The target is a Cyanovirin-N domain-containing protein from Coniochaeta.

Target sequence: MTPSLNQIARLILVFAPIAAKGQASPSPTSCADGHFIGSCAYPGLRFVDHALGMYCLNDNTAVFGYNWTWLDLDKCLTNNDGKLTPSSIGDYSSSCFNCNVSYISGVHLTCDCWNMAGTNQLQASVDLNSVIYNTNGAMGCCDQLGNKTWKGPQAG

Starting minibinder sequence: QKIYDKNNEKDREEIAELIAKKIGEVVKVLKEEGKDEKLERFVEITGSPEAIDKMVDSILKNAEKFTEEEVLEQIDAQFHLLLKRL

The predicted pose of the binder on its target:
């Protein structure tokens, strides 16, 4: 038992409301409306096929409210001539391959994407914090919302 | 593989001990980095048995049973999210 620091600073744990209000709904002209890394625990992310998963804060302030959420990035991003671009049409995975998500310096999706002519694969990268938002524990992009589960998948 | 059960008082106590260990690790890091204001706010939030009990409760609301890895993953998420608010 290591209680000394806890005993010195006996204070009530504060579950302050998360100030997520005021975010506008995604607009058709701008799918680059993110900010999810401020309320999602992205170092614990999972990336399976095209789905990005992690714990995100929800609106339940009675406890420390969070839940797991999955967002299908194939509904968020398109390949525009070898560049990963936010789009509610999506479908980047049909022409982008060898994809990986890095979380060392922010959260980035990097793939090898075919150019429009189909002659070269180009390494494309997009900052997911400019694309993904968190609404009450569901990650979303554009007009697409992911799902919520109680806990994340087992590692293994 | 250890399976924690939300209705087992010993399991709840073990989860609380894992949380307390994480608190100590964060305090050490904040002290070493000289982040005195963030450290003070962190201790205010986490420095009581009642705070630890609430963090345990937050984990246990998510399922009936947990592996150790699932518990540790949620603890890491909690502290990442708490530190973001400081």
């Amino acid at each position: 038992m290591t209680p000394s620091l806890n005993q010195i600073a006996r204070l009530i744990l504060v579950f302050a409301p998360i100030a997520a209000k005021g975010q506008a709904s995604p607009s058709p002209t701008s799918c680059a409306d993110g900010h999810f890394i401020g309320s999602c625990a992205y170092p614990g992310l999972r990336f399976v096929d095209h789905a990005l998963g992690m714990y995100c804060l929800n609106d339940n302030t009675a406890v420390f409210g969070y839940n797991w959420t999955w967002l299908d990035l194939d509904k968020c991003l398109t390949n525009n001539d070898g560049k990963l671009t936010p789009s509610s049409i999506g479908d980047y995975s049909s022409s982008c391959f060898n994809c990986n998500v890095s979380y060392i310096s922010g959260v980035h999706l990097t793939c090898d994407c075919w150019n429009m002519a189909g002659t070269n694969q180009l390494q494309a990268s997009v900052d997911l914090n400019s694309v993904i938002y968190n609404t009450n524990g569901a990650m979303g992009c554009c007009d697409q919302l992911g799902n919520k589960t109680w806990k994340g998948p087992q590692a293994g | 593989q250890k399976i924690y059960d939300k209705n087992n008082e010993k399991d709840r106590e073990e989860i609380a001990e894992l949380i307390a260990k994480k608190i100590g690790e964060v305090v050490k890091v904040l002290k070493e980095e000289g982040k005195d204001e963030k450290l003070e706010r962190f201790v205010e939030i986490t420095g009581s048995p009642e705070a630890i009990d609430k963090m345990v409760d937050s984990i246990l609301k998510n399922a009936e049973k947990f592996t150790e890895e699932e518990v540790l993953e949620q603890i890491d998420a909690q502290f990442h999210l708490l530190l973001k608010r400081l």

Every structure and outcome here is a computed prediction, and none comes from a binding experiment.

The first design changes the binder's Leu82→Val, and predicted binding is much weaker. Leu82, in helix 4, rests against the target's Phe64. Valine still touches that ring, but the binder shifts on the target. Valine is shorter and less at home in a helix, so it may hold the contact only at the expense of the surrounding fit. The starting sequence remains the template, the best design so far, on which each change is made.

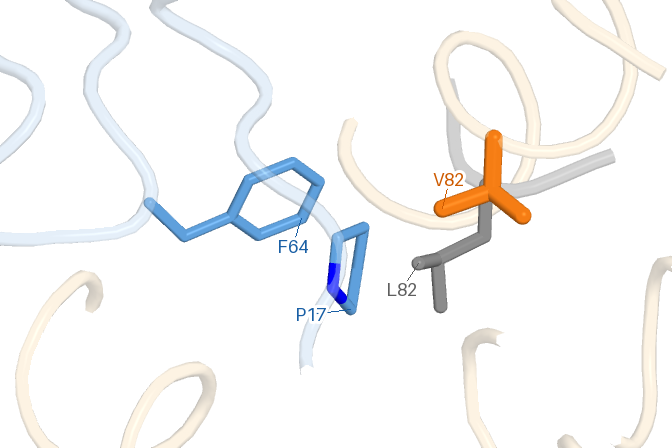
Leu82→Val near the target's Pro17 and Phe64, with the old side chain in gray, the new one in orange and target residues in blue. The close-ups each come from a single predicted structure, whose polar contacts are dashed; some don't hold up in repeat predictions, and the text doesn't count them.

With Gln74→Phe, also in helix 4, the design ranks far lower. The binder's Gln74 lies against the target's Tyr55 and Tyr66 and hydrogen bonds to Tyr66. The phenylalanine version cannot be placed on the target with confidence, so there are no new contacts to interpret. A rigid ring with no hydrogen-bonding group may suit this spot poorly, despite the aromatic neighbors. Gln74 stays.

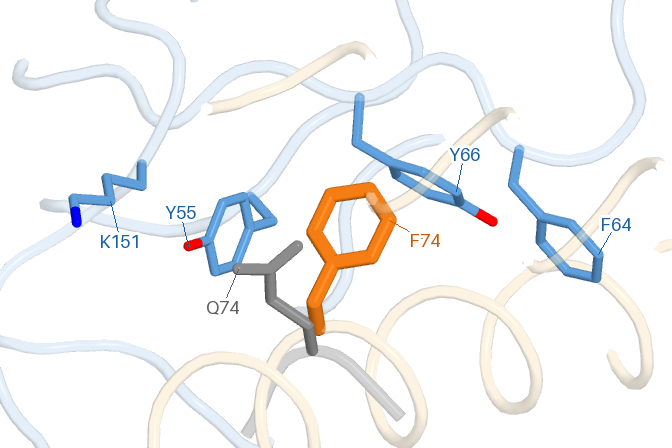
Gln74→Phe with the target's Tyr55, Phe64, Tyr66 and Lys151.

Next is His80→Phe, which is expected to be a stronger binder. Both helix 4 side chains sit against the target's loop residues Ala41, Tyr42 and Pro43, though the binder's position adjusts. That patch is largely nonpolar, and phenylalanine probably covers it better than histidine, whose ring nitrogens favor water or a polar partner. This becomes the template.

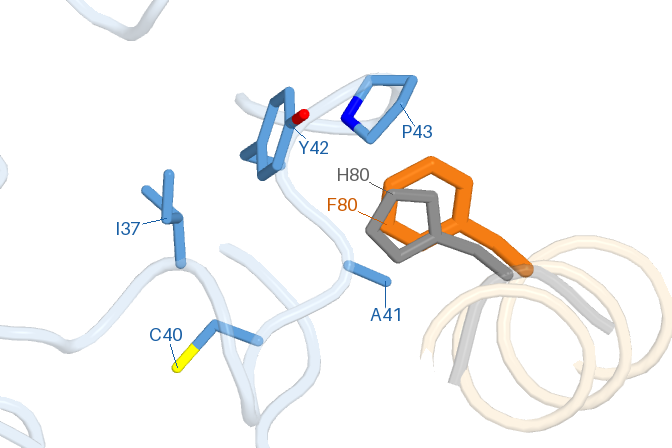
His80→Phe beside the target's Ile37, Cys40, Ala41, Tyr42 and Pro43.

Gln74→Arg + Gln78→Met ranks higher than the template. Both binder glutamines had hydrogen bonded to the target's Tyr66. Arg74 keeps the contact with Tyr55, bonds to Tyr66 through its own backbone, and reaches the backbone of the target's Lys151 with its side chain. Met78, one helical turn along, gives up its hydrogen bond but still lies against Phe64 and Tyr66. The binder also shifts, bringing its Leu81 onto Tyr66.

A long hydrogen-bond donor at 74 and a flexible nonpolar chain between the rings at 78 both make chemical sense, but their contributions cannot be separated. Both are carried forward.

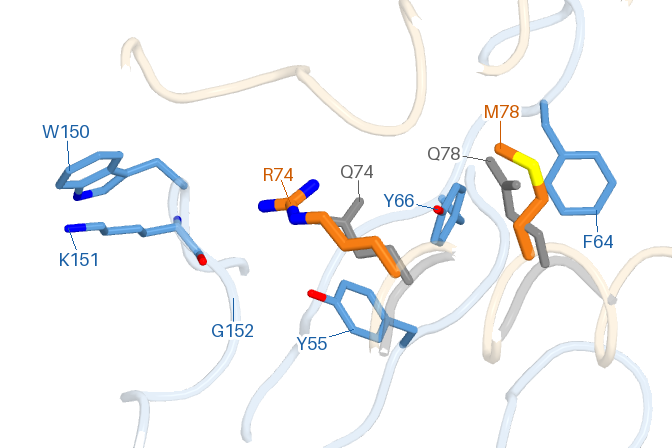
Gln74→Arg + Gln78→Met among the target's Tyr55, Phe64, Tyr66, Trp150, Lys151 and Gly152.

Ser58→Ala leaves predicted binding about the same. In helix 3, the binder's Ser58 touches the target's Phe64 and hydrogen bonds to its backbone. Alanine keeps the touch and loses the bond. The bond may be worth little more than one to water, or alanine's preference for helices may offset its loss. The template keeps serine.

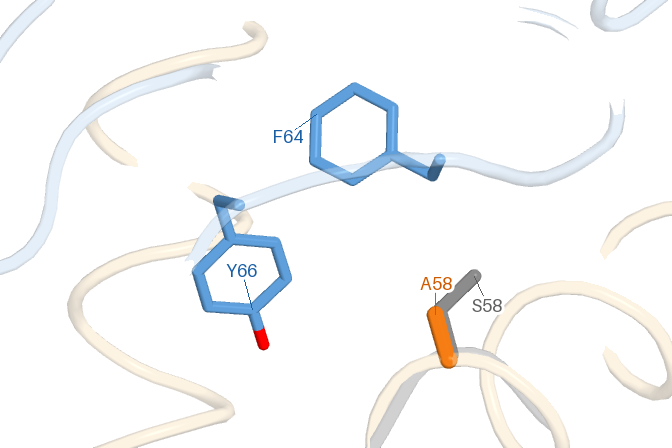
Ser58→Ala beside the target's Phe64 and Tyr66, with the old binder overlaid on the new pose.

The design with Met55→Lys + Phe80→Trp is far inferior by the score. The binder's Met55, in helix 3, only grazes the target's Val63, and lysine makes no lasting contact there. Trp80 meets the same Ala41, Tyr42 and Pro43 as phenylalanine did, so the contacts say little about the drop. Tryptophan may be too bulky for the patch, or a charge at 55 may disturb the binder's own packing. Neither change is kept.

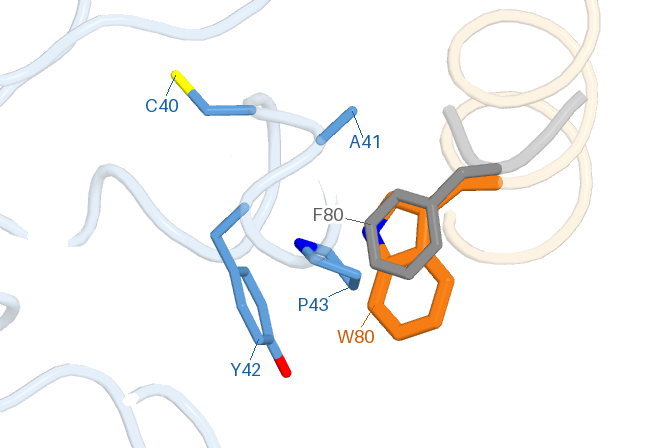
Phe80→Trp against the target's Cys40, Ala41, Tyr42 and Pro43.

For Arg74→Met + Phe80→His, predicted binding is much weaker. Met74 keeps the contact with the target's Tyr55 and the backbone bond to Tyr66, but its side chain cannot hydrogen bond to the Lys151 backbone. His80 returns a more polar ring to the Ala41 to Pro43 patch. The binder moves, and its Ile45, Lys61 and Glu69 pick up the target's Val14, Val63 and Ala155, respectively, without rescuing it. Histidine has already ranked below phenylalanine at 80, so the loss cannot be assigned to removing arginine alone. The template is unchanged.

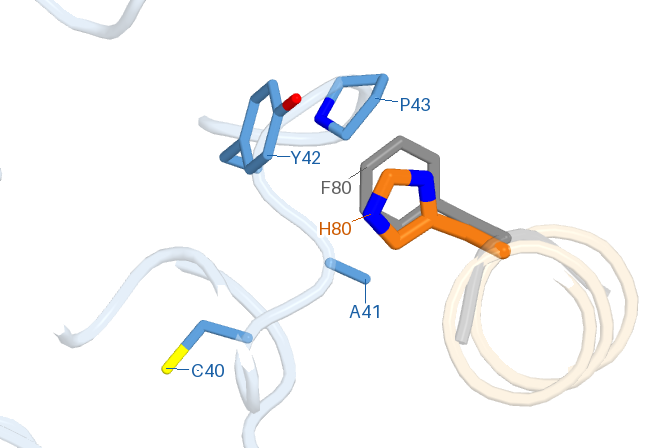
Phe80→His by the target's Cys40, Ala41, Tyr42 and Pro43, with the old binder overlaid on the new pose.

Ile59→Ala + Met78→Lys is expected to be a far weaker binder. The binder's Ile59, in helix 3, just brushes the target's Tyr66, and alanine has no steady contact. Lys78 still lies on Phe64 and Tyr66, but brings a charge to a site that has held neutral glutamine and methionine. The pose changes, and the binder's Ser58 loses its bond to the Phe64 backbone. Partly burying that charge could be costly, as could removing isoleucine's bulk from helix 3. Both changes are dropped.

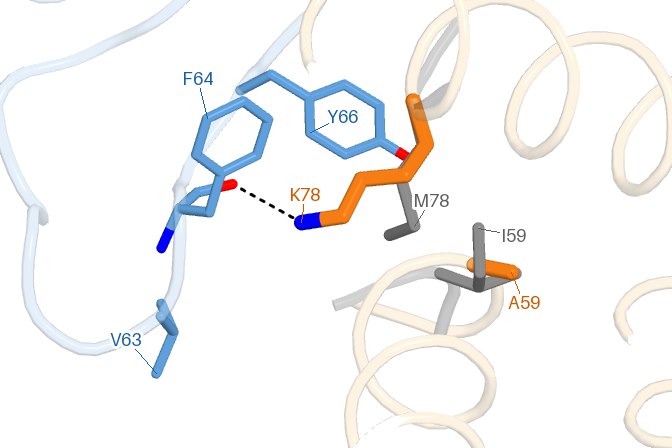
Ile59→Ala + Met78→Lys near the target's Val63, Phe64 and Tyr66.

With Lys61→Gly, in the binder's loop after helix 3, predicted binding is stronger. Lysine makes only glancing contact with the target's Asn60 and Trp150, and glycine makes no steady contact at all. Elsewhere, the binder's Arg74 now settles against the target's Tyr66. The benefit therefore looks indirect: glycine allows backbone angles that other residues resist, which may let the loop and its neighbors seat better. Gly61 joins the template.

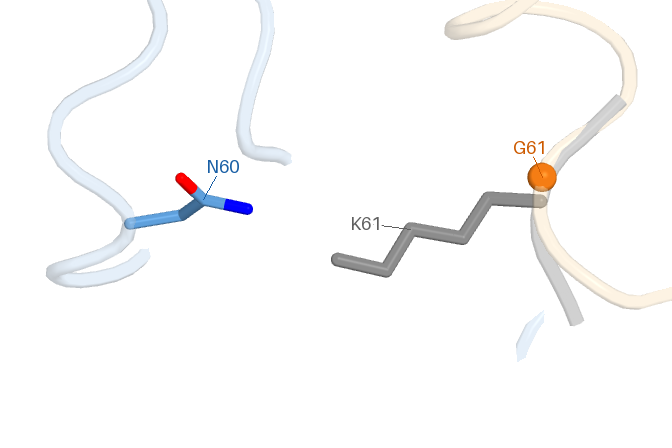
Lys61→Gly near the target's Asn60.

In the same binder loop, Ala63→Glu is superior by the score. Ala63 has no consistent target contact in the current template, whereas glutamate reaches the target's Trp150 and lies against it. The binder's Arg74 also gains a side-chain hydrogen bond to the Tyr66 backbone. The target's Lys151 is nearby, but no salt bridge to Glu63 appears, so the gain more likely reflects the added reach and the better-anchored arginine. This is the new template.

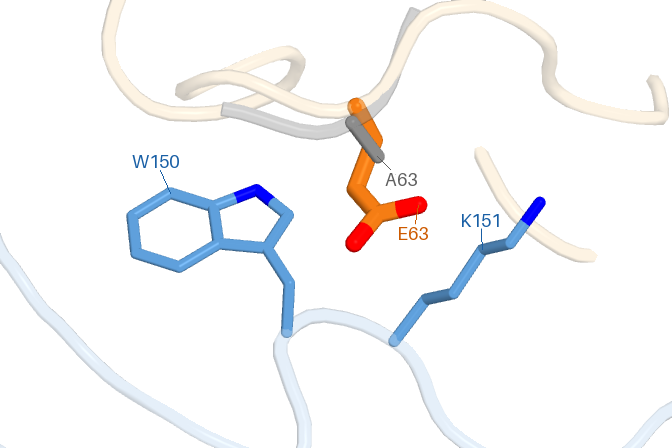
Ala63→Glu beside the target's Trp150 and Lys151, with the old binder overlaid on the new pose.

Glu73→Thr + Leu81→Phe, both in helix 4, ranks much lower. Thr73 trades glutamate's salt bridge with the target's Arg46 for contacts with Tyr55 and Trp68, while the binder's Glu69 takes over the bridge. Leu81 had nestled among the target's Ser39, Cys40, Ala41, Leu57, Phe64 and Tyr66. Phenylalanine keeps most of these, but loses Phe64 and touches Cys56.

The binder shifts, its Ser58 loses the bond to Phe64, and the backbones of its Ile59 and Leu60 lose hydrogen bonds to the target's Trp150. A larger ring in the leucine pocket could be levering helix 3 away, although threonine, a poor helix former, may contribute. Neither is retained.

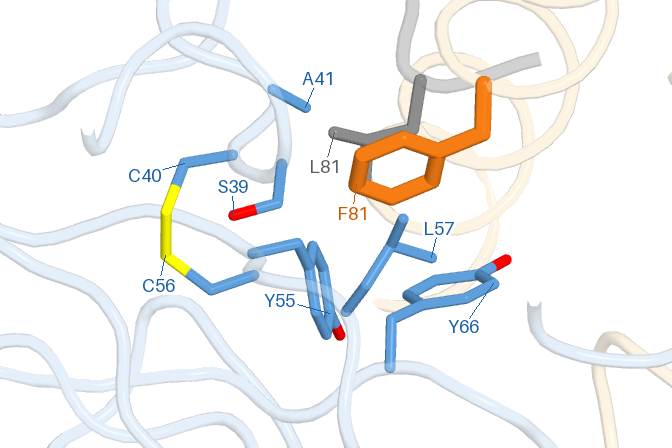
Leu81→Phe among the target's Ser39, Cys40, Ala41, Tyr55, Cys56, Leu57 and Tyr66.

After Glu44→Tyr, the design ranks about level with the template. Neither side chain at this helix 2 position holds a contact with the target, which fits the lack of effect. The binder's Arg85 does gain a contact with the target's Leu57, to no evident benefit. Glu44 stays.

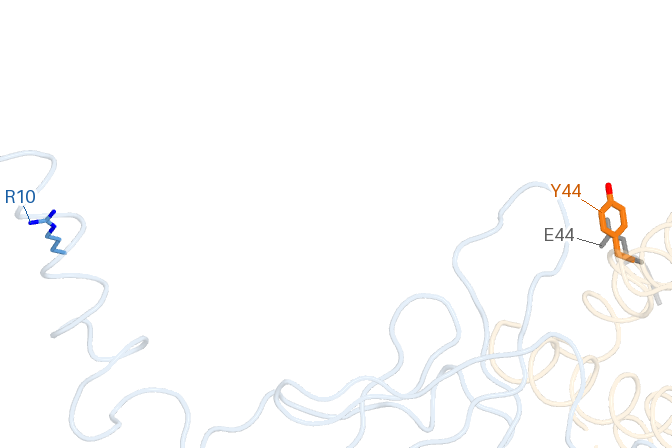
Glu44→Tyr with the target's Arg10.

Glu73→Gln makes essentially no difference to predicted binding. The binder loses its salt bridge to the target's Arg46, and glutamine only skims Arg46, Tyr55 and Pro153. The bridge seems dispensable, perhaps because water competes for both charges. This suggests that the earlier drop with Glu73→Thr + Leu81→Phe owes more to the phenylalanine, or to threonine's shape, than to the lost charge. The template keeps glutamate.

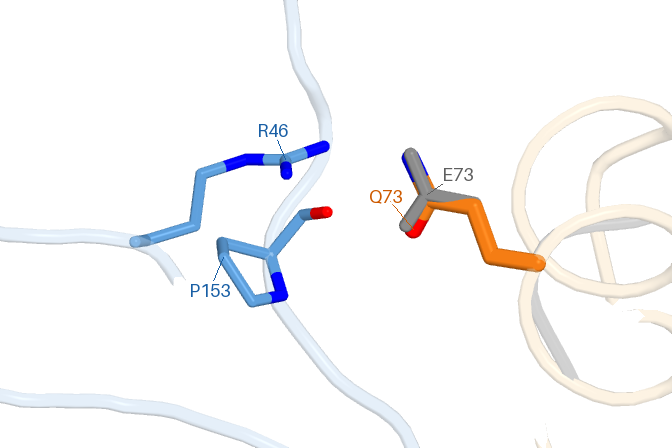
Glu73→Gln near the target's Arg46 and Pro153.

At the binder's N-terminus, Gln1→Leu is comparable to the template by the score. Neither residue engages the target steadily, so the extra nonpolar surface has no apparent partner. The change is not kept.

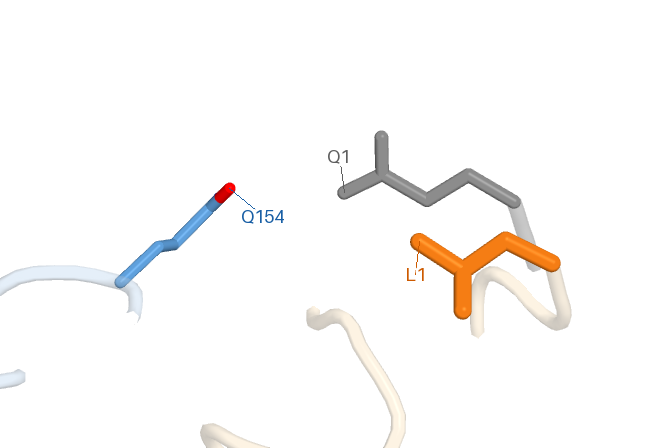
Gln1→Leu with the target's Gln154.

Phe66→Asp, in the binder's strand 2, is expected to be a much weaker binder. The phenylalanine lies against the target's Trp150 and Lys151. Aspartate forms a salt bridge with Lys151 but gives up that packing. The binder's Ile59 and Leu60 lose their backbone bonds to Trp150, and its Arg74 loses its backbone bond to the target's Tyr66. New contacts from the binder's Met55 to Phe64 and Glu73 to Tyr55 do not compensate. The ring probably holds the target's C-terminal loop in place for the surrounding hydrogen bonds, which a small charged group cannot do. Phe66 stays.

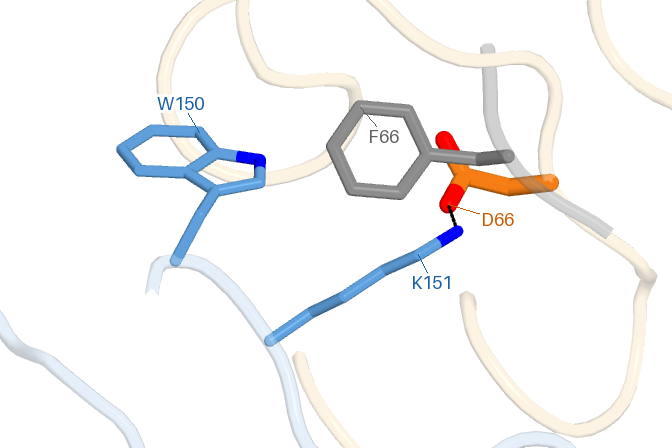
Phe66→Asp against the target's Trp150 and Lys151.

The best design overall combines Lys61→Gly + Ala63→Glu + Gln74→Arg + Gln78→Met + His80→Phe. It ranks far higher than the starting binder, and its interface is predicted with confidence.

Final sequence: QKIYDKNNEKDREEIAELIAKKIGEVVKVLKEEGKDEKLERFVEITGSPEAIDKMVDSILGNEEKFTEEEVLERIDAMFFLLLKRL

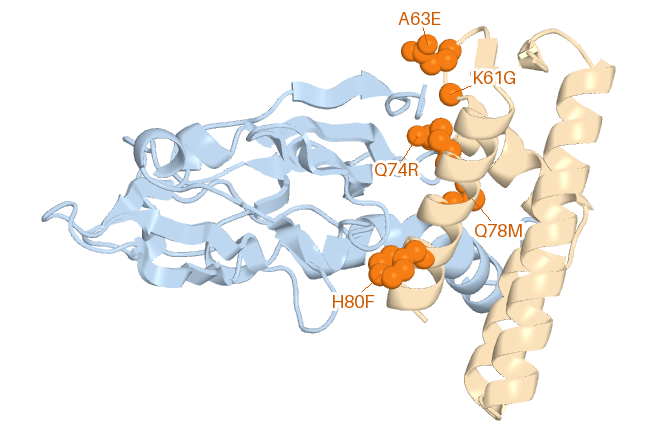
The final complex, with the target in pale blue, the binder in pale orange and the side chains that differ from the start as orange spheres.

For this target, the predictions favor a helix that lays well-fitted nonpolar side chains over Ala41 to Pro43, Leu57, Phe64 and Tyr66. On the binder, that means phenylalanine at 80 and leucine at 82, each supported by a single change, along with methionine at 78 and leucine at 81, whose evidence comes from paired changes. Position 74 appears to want a long hydrogen-bond donor: in the final model, arginine lies against the target's Tyr55, Tyr66 and Trp150 and bonds to the backbones of the latter two.

The target's Trp150 and Lys151 form the other main anchor. Here the predictions favor an aromatic ring at binder position 66, glycine at 61 and the reach of glutamate at 63, with backbone hydrogen bonds from 59, 60 and 65 preserved. The hydrogen bond at 58 and the salt bridge at 73 each seem optional, and the changes at 1 and 44 matter little.

The predictions argue against valine at 82, phenylalanine at 74 and trading the ring at 66 for a salt bridge. Larger rings at 80 or 81, lysine at 55 or 78, alanine at 59, threonine at 73 and methionine at 74 also deserve caution, though each appears only alongside another change.